# A minibinder against a 2Fe-2S ferredoxin-type domain

The starting design was an 87-residue helical minibinder that rested against loops of its target, a 2Fe-2S ferredoxin-type domain-containing protein from unclassified Agarivorans. All structures and binding outcomes here were computed from modelled interfaces, not measured.

Target sequence: MANCYRVSIAGKVFTVEPQQTILQAALSHGISWPYRCQQGGCCSCLARRTSGEIDYQGMAPMLSEREQAEGWFVACLASAKSDLSVSLEG

Starting design: SYMDAMARHLSRVQYKLFKSGMSAEDLVRKFVNDFDGVPRKTAEDLLKFVKENGDKLSEKEFIEGTKPFHIIVNEKSLEARDKRIRR

Co-folded model of the target and the binder:
């Protein structure tokens, strides 16, 4: 639907609703995304976007301004504001 | 700092769980399950704090009293994260 965004990761694509966290959407579509606390503190859901915009909805992630500018994001806190291209480098 | 802000957030989540009826033991069990490398002393100290004080404290007092435990764990999480970002 026009009110969802598309997230591409390792050749897979899933949809995320505007207020839905990227992690929640990924898990609901069966994407193997690492996570643990789902509260932003453990950073297990860390990923890097190569394109697109996200929104933390007032939360402050445990990432510096430089790390955020480099594309790193905490998927259990972040919602999409556009289509995204993502890597789970490890 | 974002460290302090995250610790306060996590403490608030613990407070809400405790007030919703979660036992101190279950709260600490969840804490150890949610985060890697929680030191045994940290888990024991948190358990003692919540059992002795949890029912008596306001939300703000609970947050300030439990925040140090989250800072310890958040520092460990950042160490692991830094290795991933720098690699």
């Amino acid at each position: 639907m026009a009110n969802c965004y598309r997230v591409s990761i390792a050749g897979k694509v899933f949809t995320v609703e505007p207020q839905q966290t990227i992690l929640q959407a990924a898990l609901s579509h069966g994407i193997s995304w690492p996570y643990r606390c789902q509260q932003g503190g453990c950073c297990s859901c860390l990923a890097r976007r190569t394109s697109g915009e996200i929104d933390y909805q007032g939360m402050a992630p445990m990432l510096s301004e430089r790390e955020q500018a480099e594309g790193w994001f905490v998927a259990c806190l972040a919602s999409a504001k556009s289509d995204l291209s993502v890597s789970l480098e490890g | 700092s974002y460290m302090d802000a995250m610790a306060r957030h996590l403490s608030r989540v613990q407070y809400k769980l405790f007030k919703s009826g979660m036992s101190a033991e279950d709260l600490v069990r969840k804490f150890v399950n949610d985060f890697d490398g929680v030191p045994r002393k940290t888990a024991e100290d948190l358990l003692k704090f919540v059992k002795e004080n949890g029912d008596k404290l306001s939300e703000k007092e609970f947050i300030e009293g439990t925040k140090p435990f989250h800072i310890i764990v958040n520092e460990k999480s950042l160490e692991a994260r830094d290795k991933r970002i720098r690699r």

The binder's helix 1 lay across the target's Gln39 to Gly41 and Met62. The end of helix 2 and the following loop met target Arg36 and Cys37, while helix 4 ran from target Gly41 and Met62 to Leu46, Glu67 and Trp72. Each variant was built from, and compared with, the best design so far, called the incumbent.

## The end of helix 4 and the Met62 patch

I85S made the binder far less likely to bind, by the model. Binder Ile85 had nestled against target Leu46, Glu67 and Trp72, and with serine the binder could not be placed reliably. A small polar side chain probably left this largely nonpolar patch uncovered. The edit was dropped.

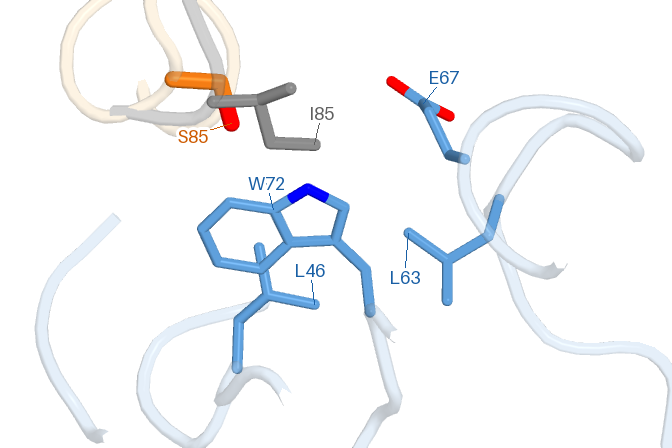
I85S near target Leu46, Leu63, Glu67 and Trp72, with the old side chain gray, the new one orange and target residues blue. These views use one predicted model apiece and draw its polar contacts as dashes; the description keeps to bonds found in a majority of the models.

Y2H+M3W+N74Y lowered the predicted chance of binding and was discarded. Binder Tyr2 had covered target Met62 and Leu63, whereas histidine only grazed Pro61. Binder Trp3 lost methionine's faint touch on Met62, although Tyr74 still reached that residue and Val13 settled against target Gln39. The loss of tyrosine's cover at position 2 was a plausible cause, but was not tested alone.

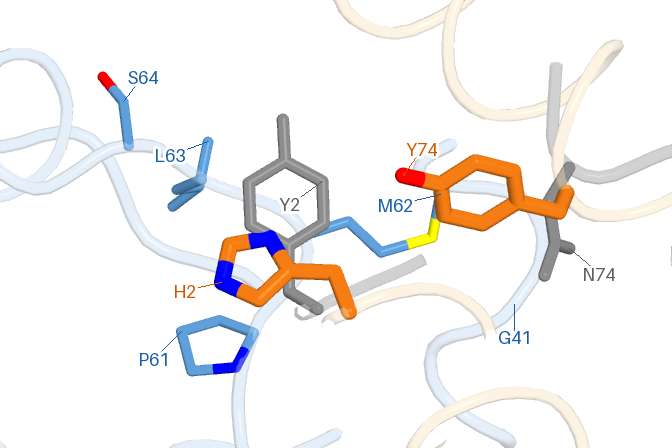
Y2H and N74Y with target Gly41 and Pro61 to Ser64.

## The Arg36 edge and the cysteine loop

D36E left the modelled likelihood of binding about the same, and was not kept. The longer binder glutamate lay against target Arg36 and formed a salt bridge with it, just as aspartate had.

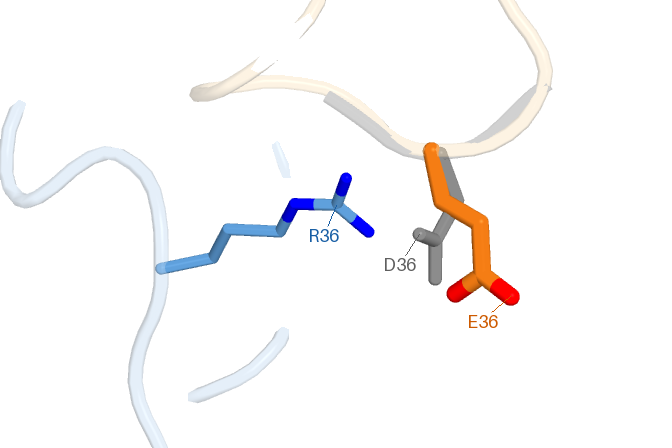
D36E beside target Arg36.

N33D likewise made no appreciable difference in the model, so the incumbent stayed. Binder residue 33 hydrogen-bonded to target Arg36 through its backbone, which either side chain allowed.

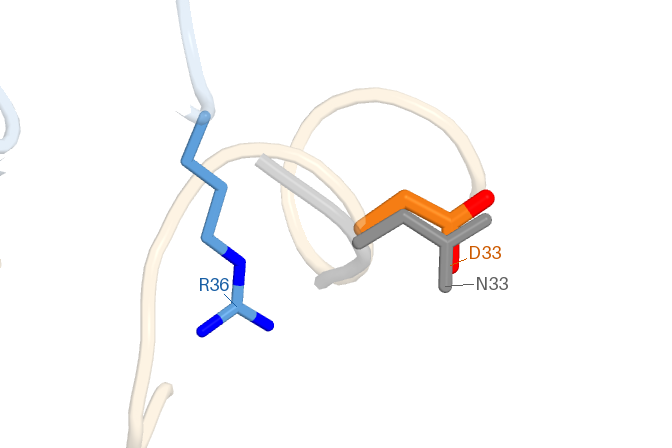
N33D beside target Arg36.

With V13L+F35L+R81A, binding became far less likely by the model, and the variant was rejected. Binder Val13 had only brushed target Gln39, but Phe35 had covered Cys37, Gly41 and Cys42. Binder Arg81 had lain against target Cys43, Leu46 and Leu63, hydrogen-bonded to the Met62 backbone and paired with Glu67. No dependable pose remained. Alanine could supply neither arginine's reach nor its charge, though the other edits may have contributed.

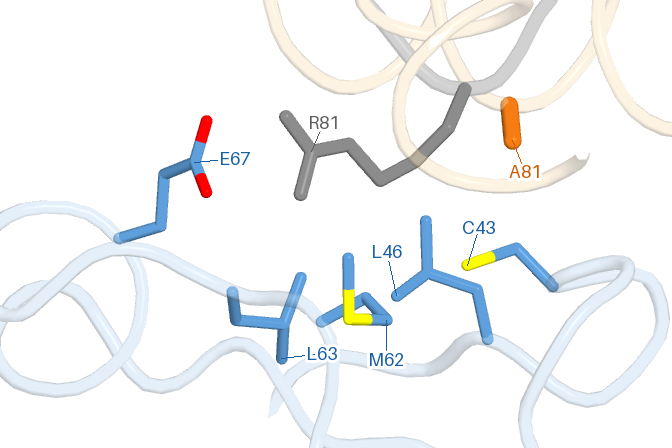
R81A among target Cys43, Leu46, Met62, Leu63 and Glu67.

A43T was about as likely to bind as the incumbent, by the model, and was not retained. This position in binder helix 3 made no lasting contact with the target as either alanine or threonine.

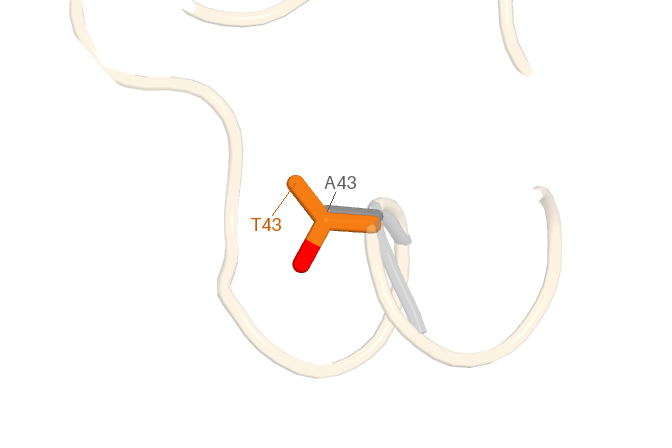
A43T, with no target residue close enough to be drawn.

## Around Gly41 and Met62

The model rated Y2Q+F35E+N74I less likely to bind, leaving the incumbent in place. The edits removed binder Tyr2 from target Met62 and Leu63, replaced Phe35 on the cysteine loop with an acid, and altered residue 74 beside Met62. The resulting pose was uncertain. Exchanging aromatic rings for polar groups may have cost nonpolar contact, but no single edit could be blamed.

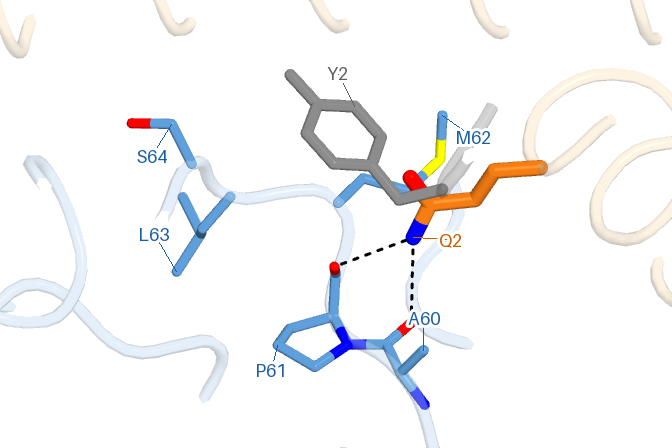
Y2Q beside target Ala60 to Ser64.

R12N+N33D+N74L was more likely to bind, by the model, and became the incumbent. Binder Leu74 touched target Gly41 as well as Met62, where asparagine had reached only Met62. Binder residue 12 remained out of steady contact, and Asp33 kept the backbone bond to target Arg36.

Elsewhere, binder His9 gained a hydrogen bond to target Gln39 as Asp34 lost one. Binder Phe35 slipped off target Cys37, and Asp36 lost its salt bridge. Leucine's fit to a nonpolar surface was an attractive explanation, since N33D alone had been neutral, but its effect was never isolated.

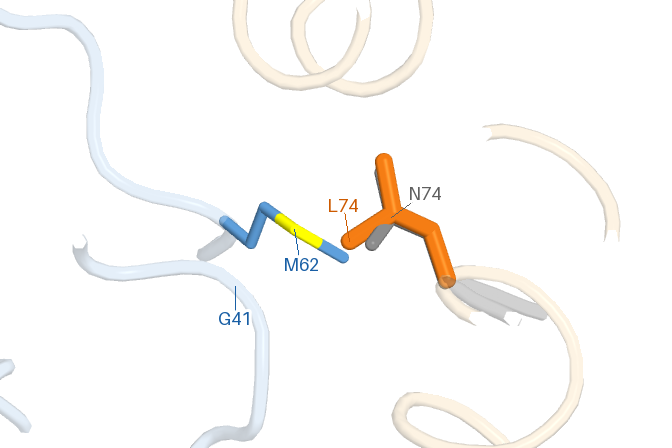
N74L against target Gly41 and Met62.

## Leu46 and the Gln39 loop

L74M+R84M+R87S scarcely changed the predicted chance of binding and was set aside. Binder Met74 kept target Met62 but lost Gly41. Binder Arg84 had leaned on target Leu46 and hydrogen-bonded to its backbone, whereas methionine only skimmed Leu46 and Trp72. Residue 87 had no persistent contact in either form. A new hydrogen bond from binder Ser77 to the target's Cys42 backbone may have offset the losses.

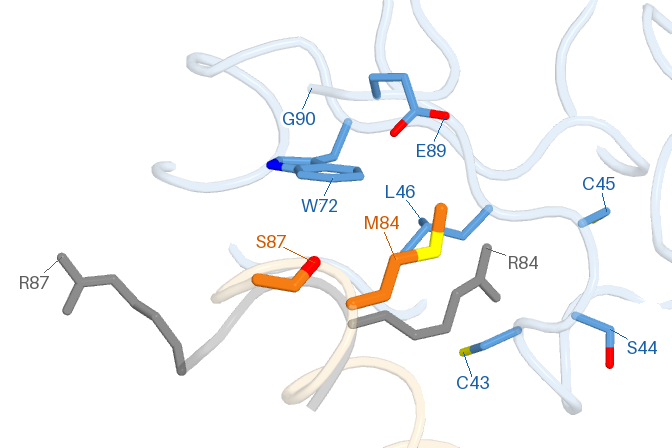
R84M and R87S near target Cys43 to Leu46, Trp72, Glu89 and Gly90.

For M6G+L10N+I85T, the modelled likelihood of binding fell sharply, and the edits were abandoned. Binder Met6 had covered target Gly40, Gly41 and Met62, Leu10 had rested on Gln39, and Ile85 had occupied the Leu46 and Trp72 patch. The variant had no trustworthy pose. Glycine removed a side chain and tends to weaken helices, while threonine echoed the earlier polar replacement of Ile85, so either could have mattered.

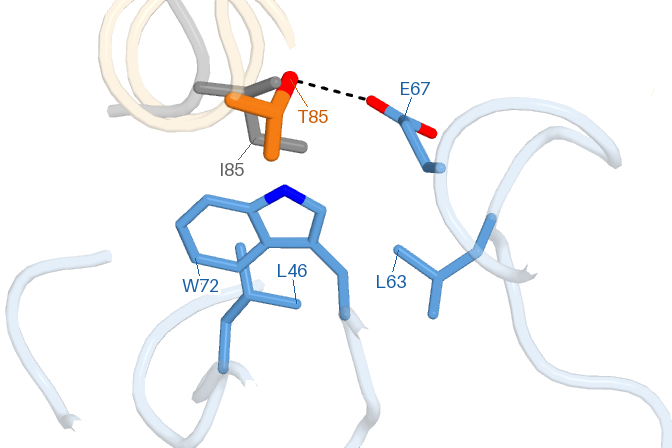
I85T near target Leu46, Leu63, Glu67 and Trp72.

R84S was far less likely to bind, by the model, and was not adopted. Serine lost both the contact with target Leu46 and the hydrogen bond to its backbone. Binder His9 also lost its bond to target Gln39. Since the methionine variant had tolerated losing the Leu46 hydrogen bond, that bond alone did not explain the drop.

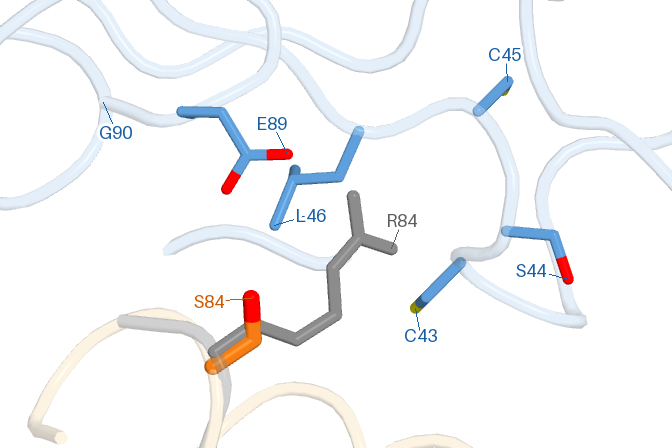
R84S near target Cys43 to Leu46, Glu89 and Gly90.

M3L+L10N+R84V came out level with the incumbent in predicted binding and did not replace it. Binder Val84 also lost Leu46, the His9 bond again disappeared, and Leu3 brushed target Met62 as methionine had. However, binder Asn10 stayed against target Gln39 and added hydrogen bonds to its side chain and backbone. Binder Phe35 regained target Cys37, and Asp36 recovered its salt bridge to Arg36. These gains may have compensated for what position 84 gave up.

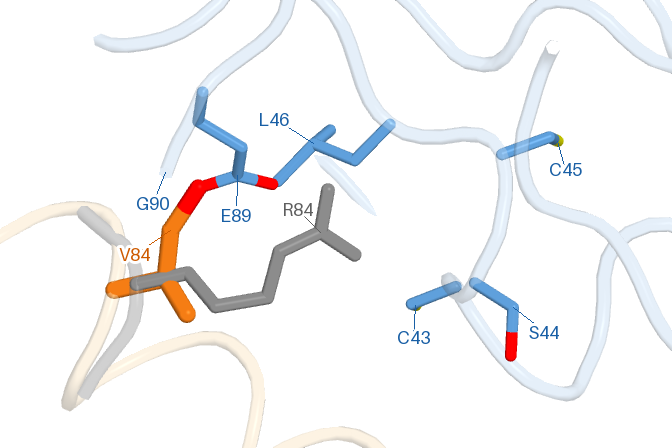
R84V near target Cys43 to Leu46, Glu89 and Gly90.

## The centre of the site and Glu67

M6F greatly reduced the chance of binding in the model, and methionine was kept. Binder Met6 had fitted against target Gly40, Gly41 and Met62, but phenylalanine yielded no reliable placement. Glycines allow close approach to the backbone, and a rigid ring was probably too bulky where a flexible chain had fitted.

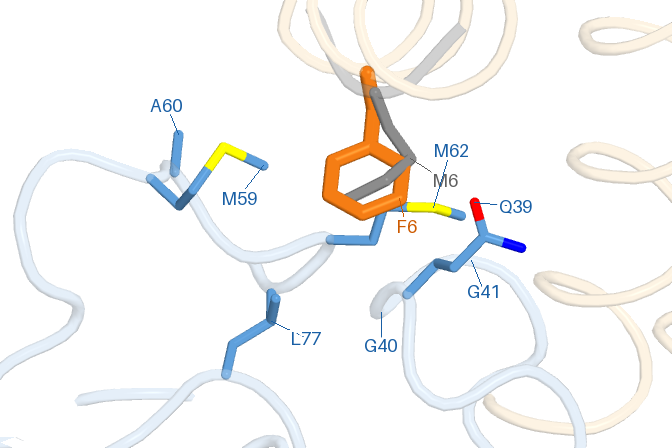
M6F among target Gln39 to Gly41, Met59, Ala60, Met62 and Leu77.

R81K made the binder far more likely to bind, by the model, and was carried into a new incumbent. Binder Lys81 preserved arginine's contacts with target Cys43 and Leu63, its hydrogen bond to the Met62 backbone and its salt bridge with Glu67, giving up only Leu46. The contacts did not explain so large a gain. Lysine's smaller charged tip may simply have fitted the space better.

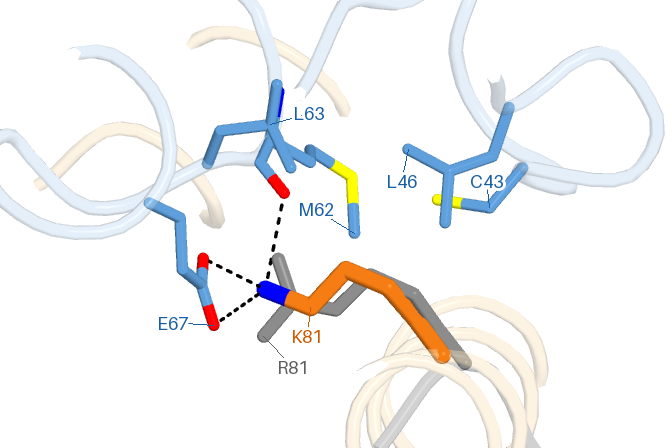
R81K among target Cys43, Leu46, Met62, Leu63 and Glu67.

D82E had essentially no effect on predicted binding and was left out. Either acid at binder position 82 put a negative charge near target Glu67, so the potential repulsion persisted.

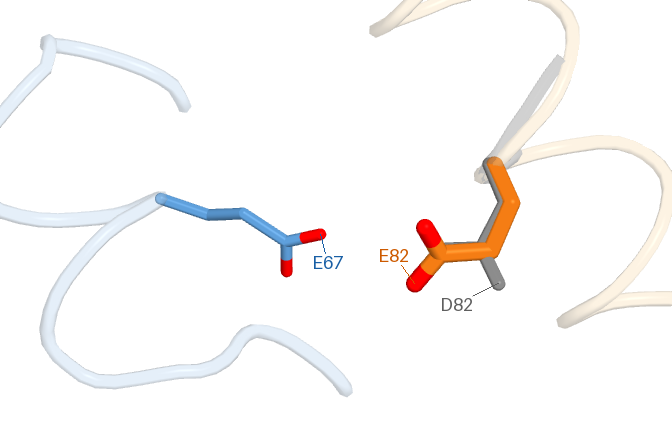
D82E beside target Glu67.

By the model, L10F+D33Y+L74N was far less likely to bind, and the incumbent stood. Binder Leu10 had rested on target Gln39, Asp33 had made a backbone bond to Arg36, and Leu74 had covered Gly41 and Met62. No convincing pose emerged. Crowding by the new rings or loss of leucine's cover at 74 could have been responsible, but these were not separated.

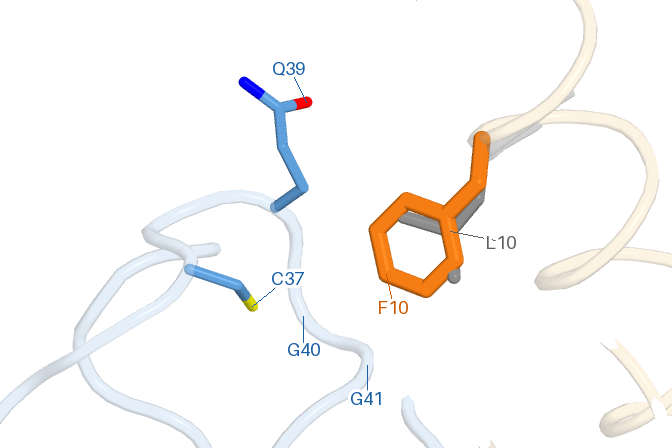
L10F near target Cys37 and Gln39 to Gly41, with the variant laid onto the earlier design's pose.

## The resulting interface

The best design carried R12N+N33D+N74L+R81K. By the model, it was far more likely to bind than the starting design, and its interface was confidently predicted.

Final design: SYMDAMARHLSNVQYKLFKSGMSAEDLVRKFVDDFDGVPRKTAEDLLKFVKENGDKLSEKEFIEGTKPFHIIVLEKSLEAKDKRIRR

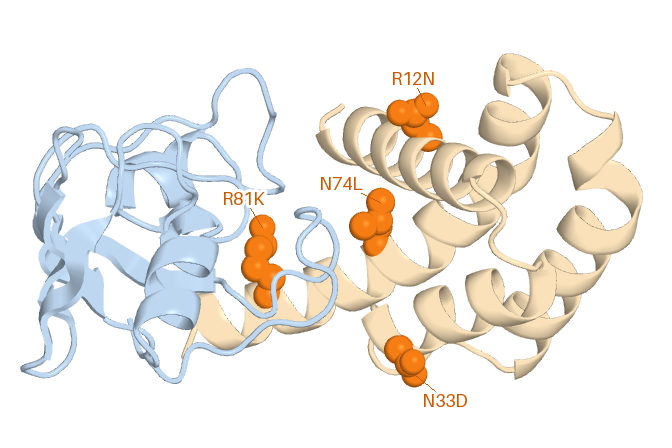
The whole final complex, with the target pale blue, the binder pale orange and side chains that differ from the start as orange spheres.

The predictions favored a binder anchored by helices 1 and 4. Single edits gave the clearest guidance: flexible methionine at binder position 6 over the target's glycines, lysine at 81 reaching the target's Met62 backbone and Glu67, and nonpolar isoleucine at 85 against target Leu46 and Trp72. Arginine at 84 suited the target's Leu46, although methionine and valine were tolerated alongside other edits.

Evidence from combined edits was less direct, but favored binder Tyr2 and Leu74 around target Met62, Phe35 over the cysteine loop, and leucine or a hydrogen-bonding asparagine at 10 beside target Gln39. Binder positions 33, 36, 43 and 82 accepted conservative changes. The predictions argued most clearly against a bulky ring at 6 and serine at 84 or 85, and more tentatively against removing the long, positive side chain at 81.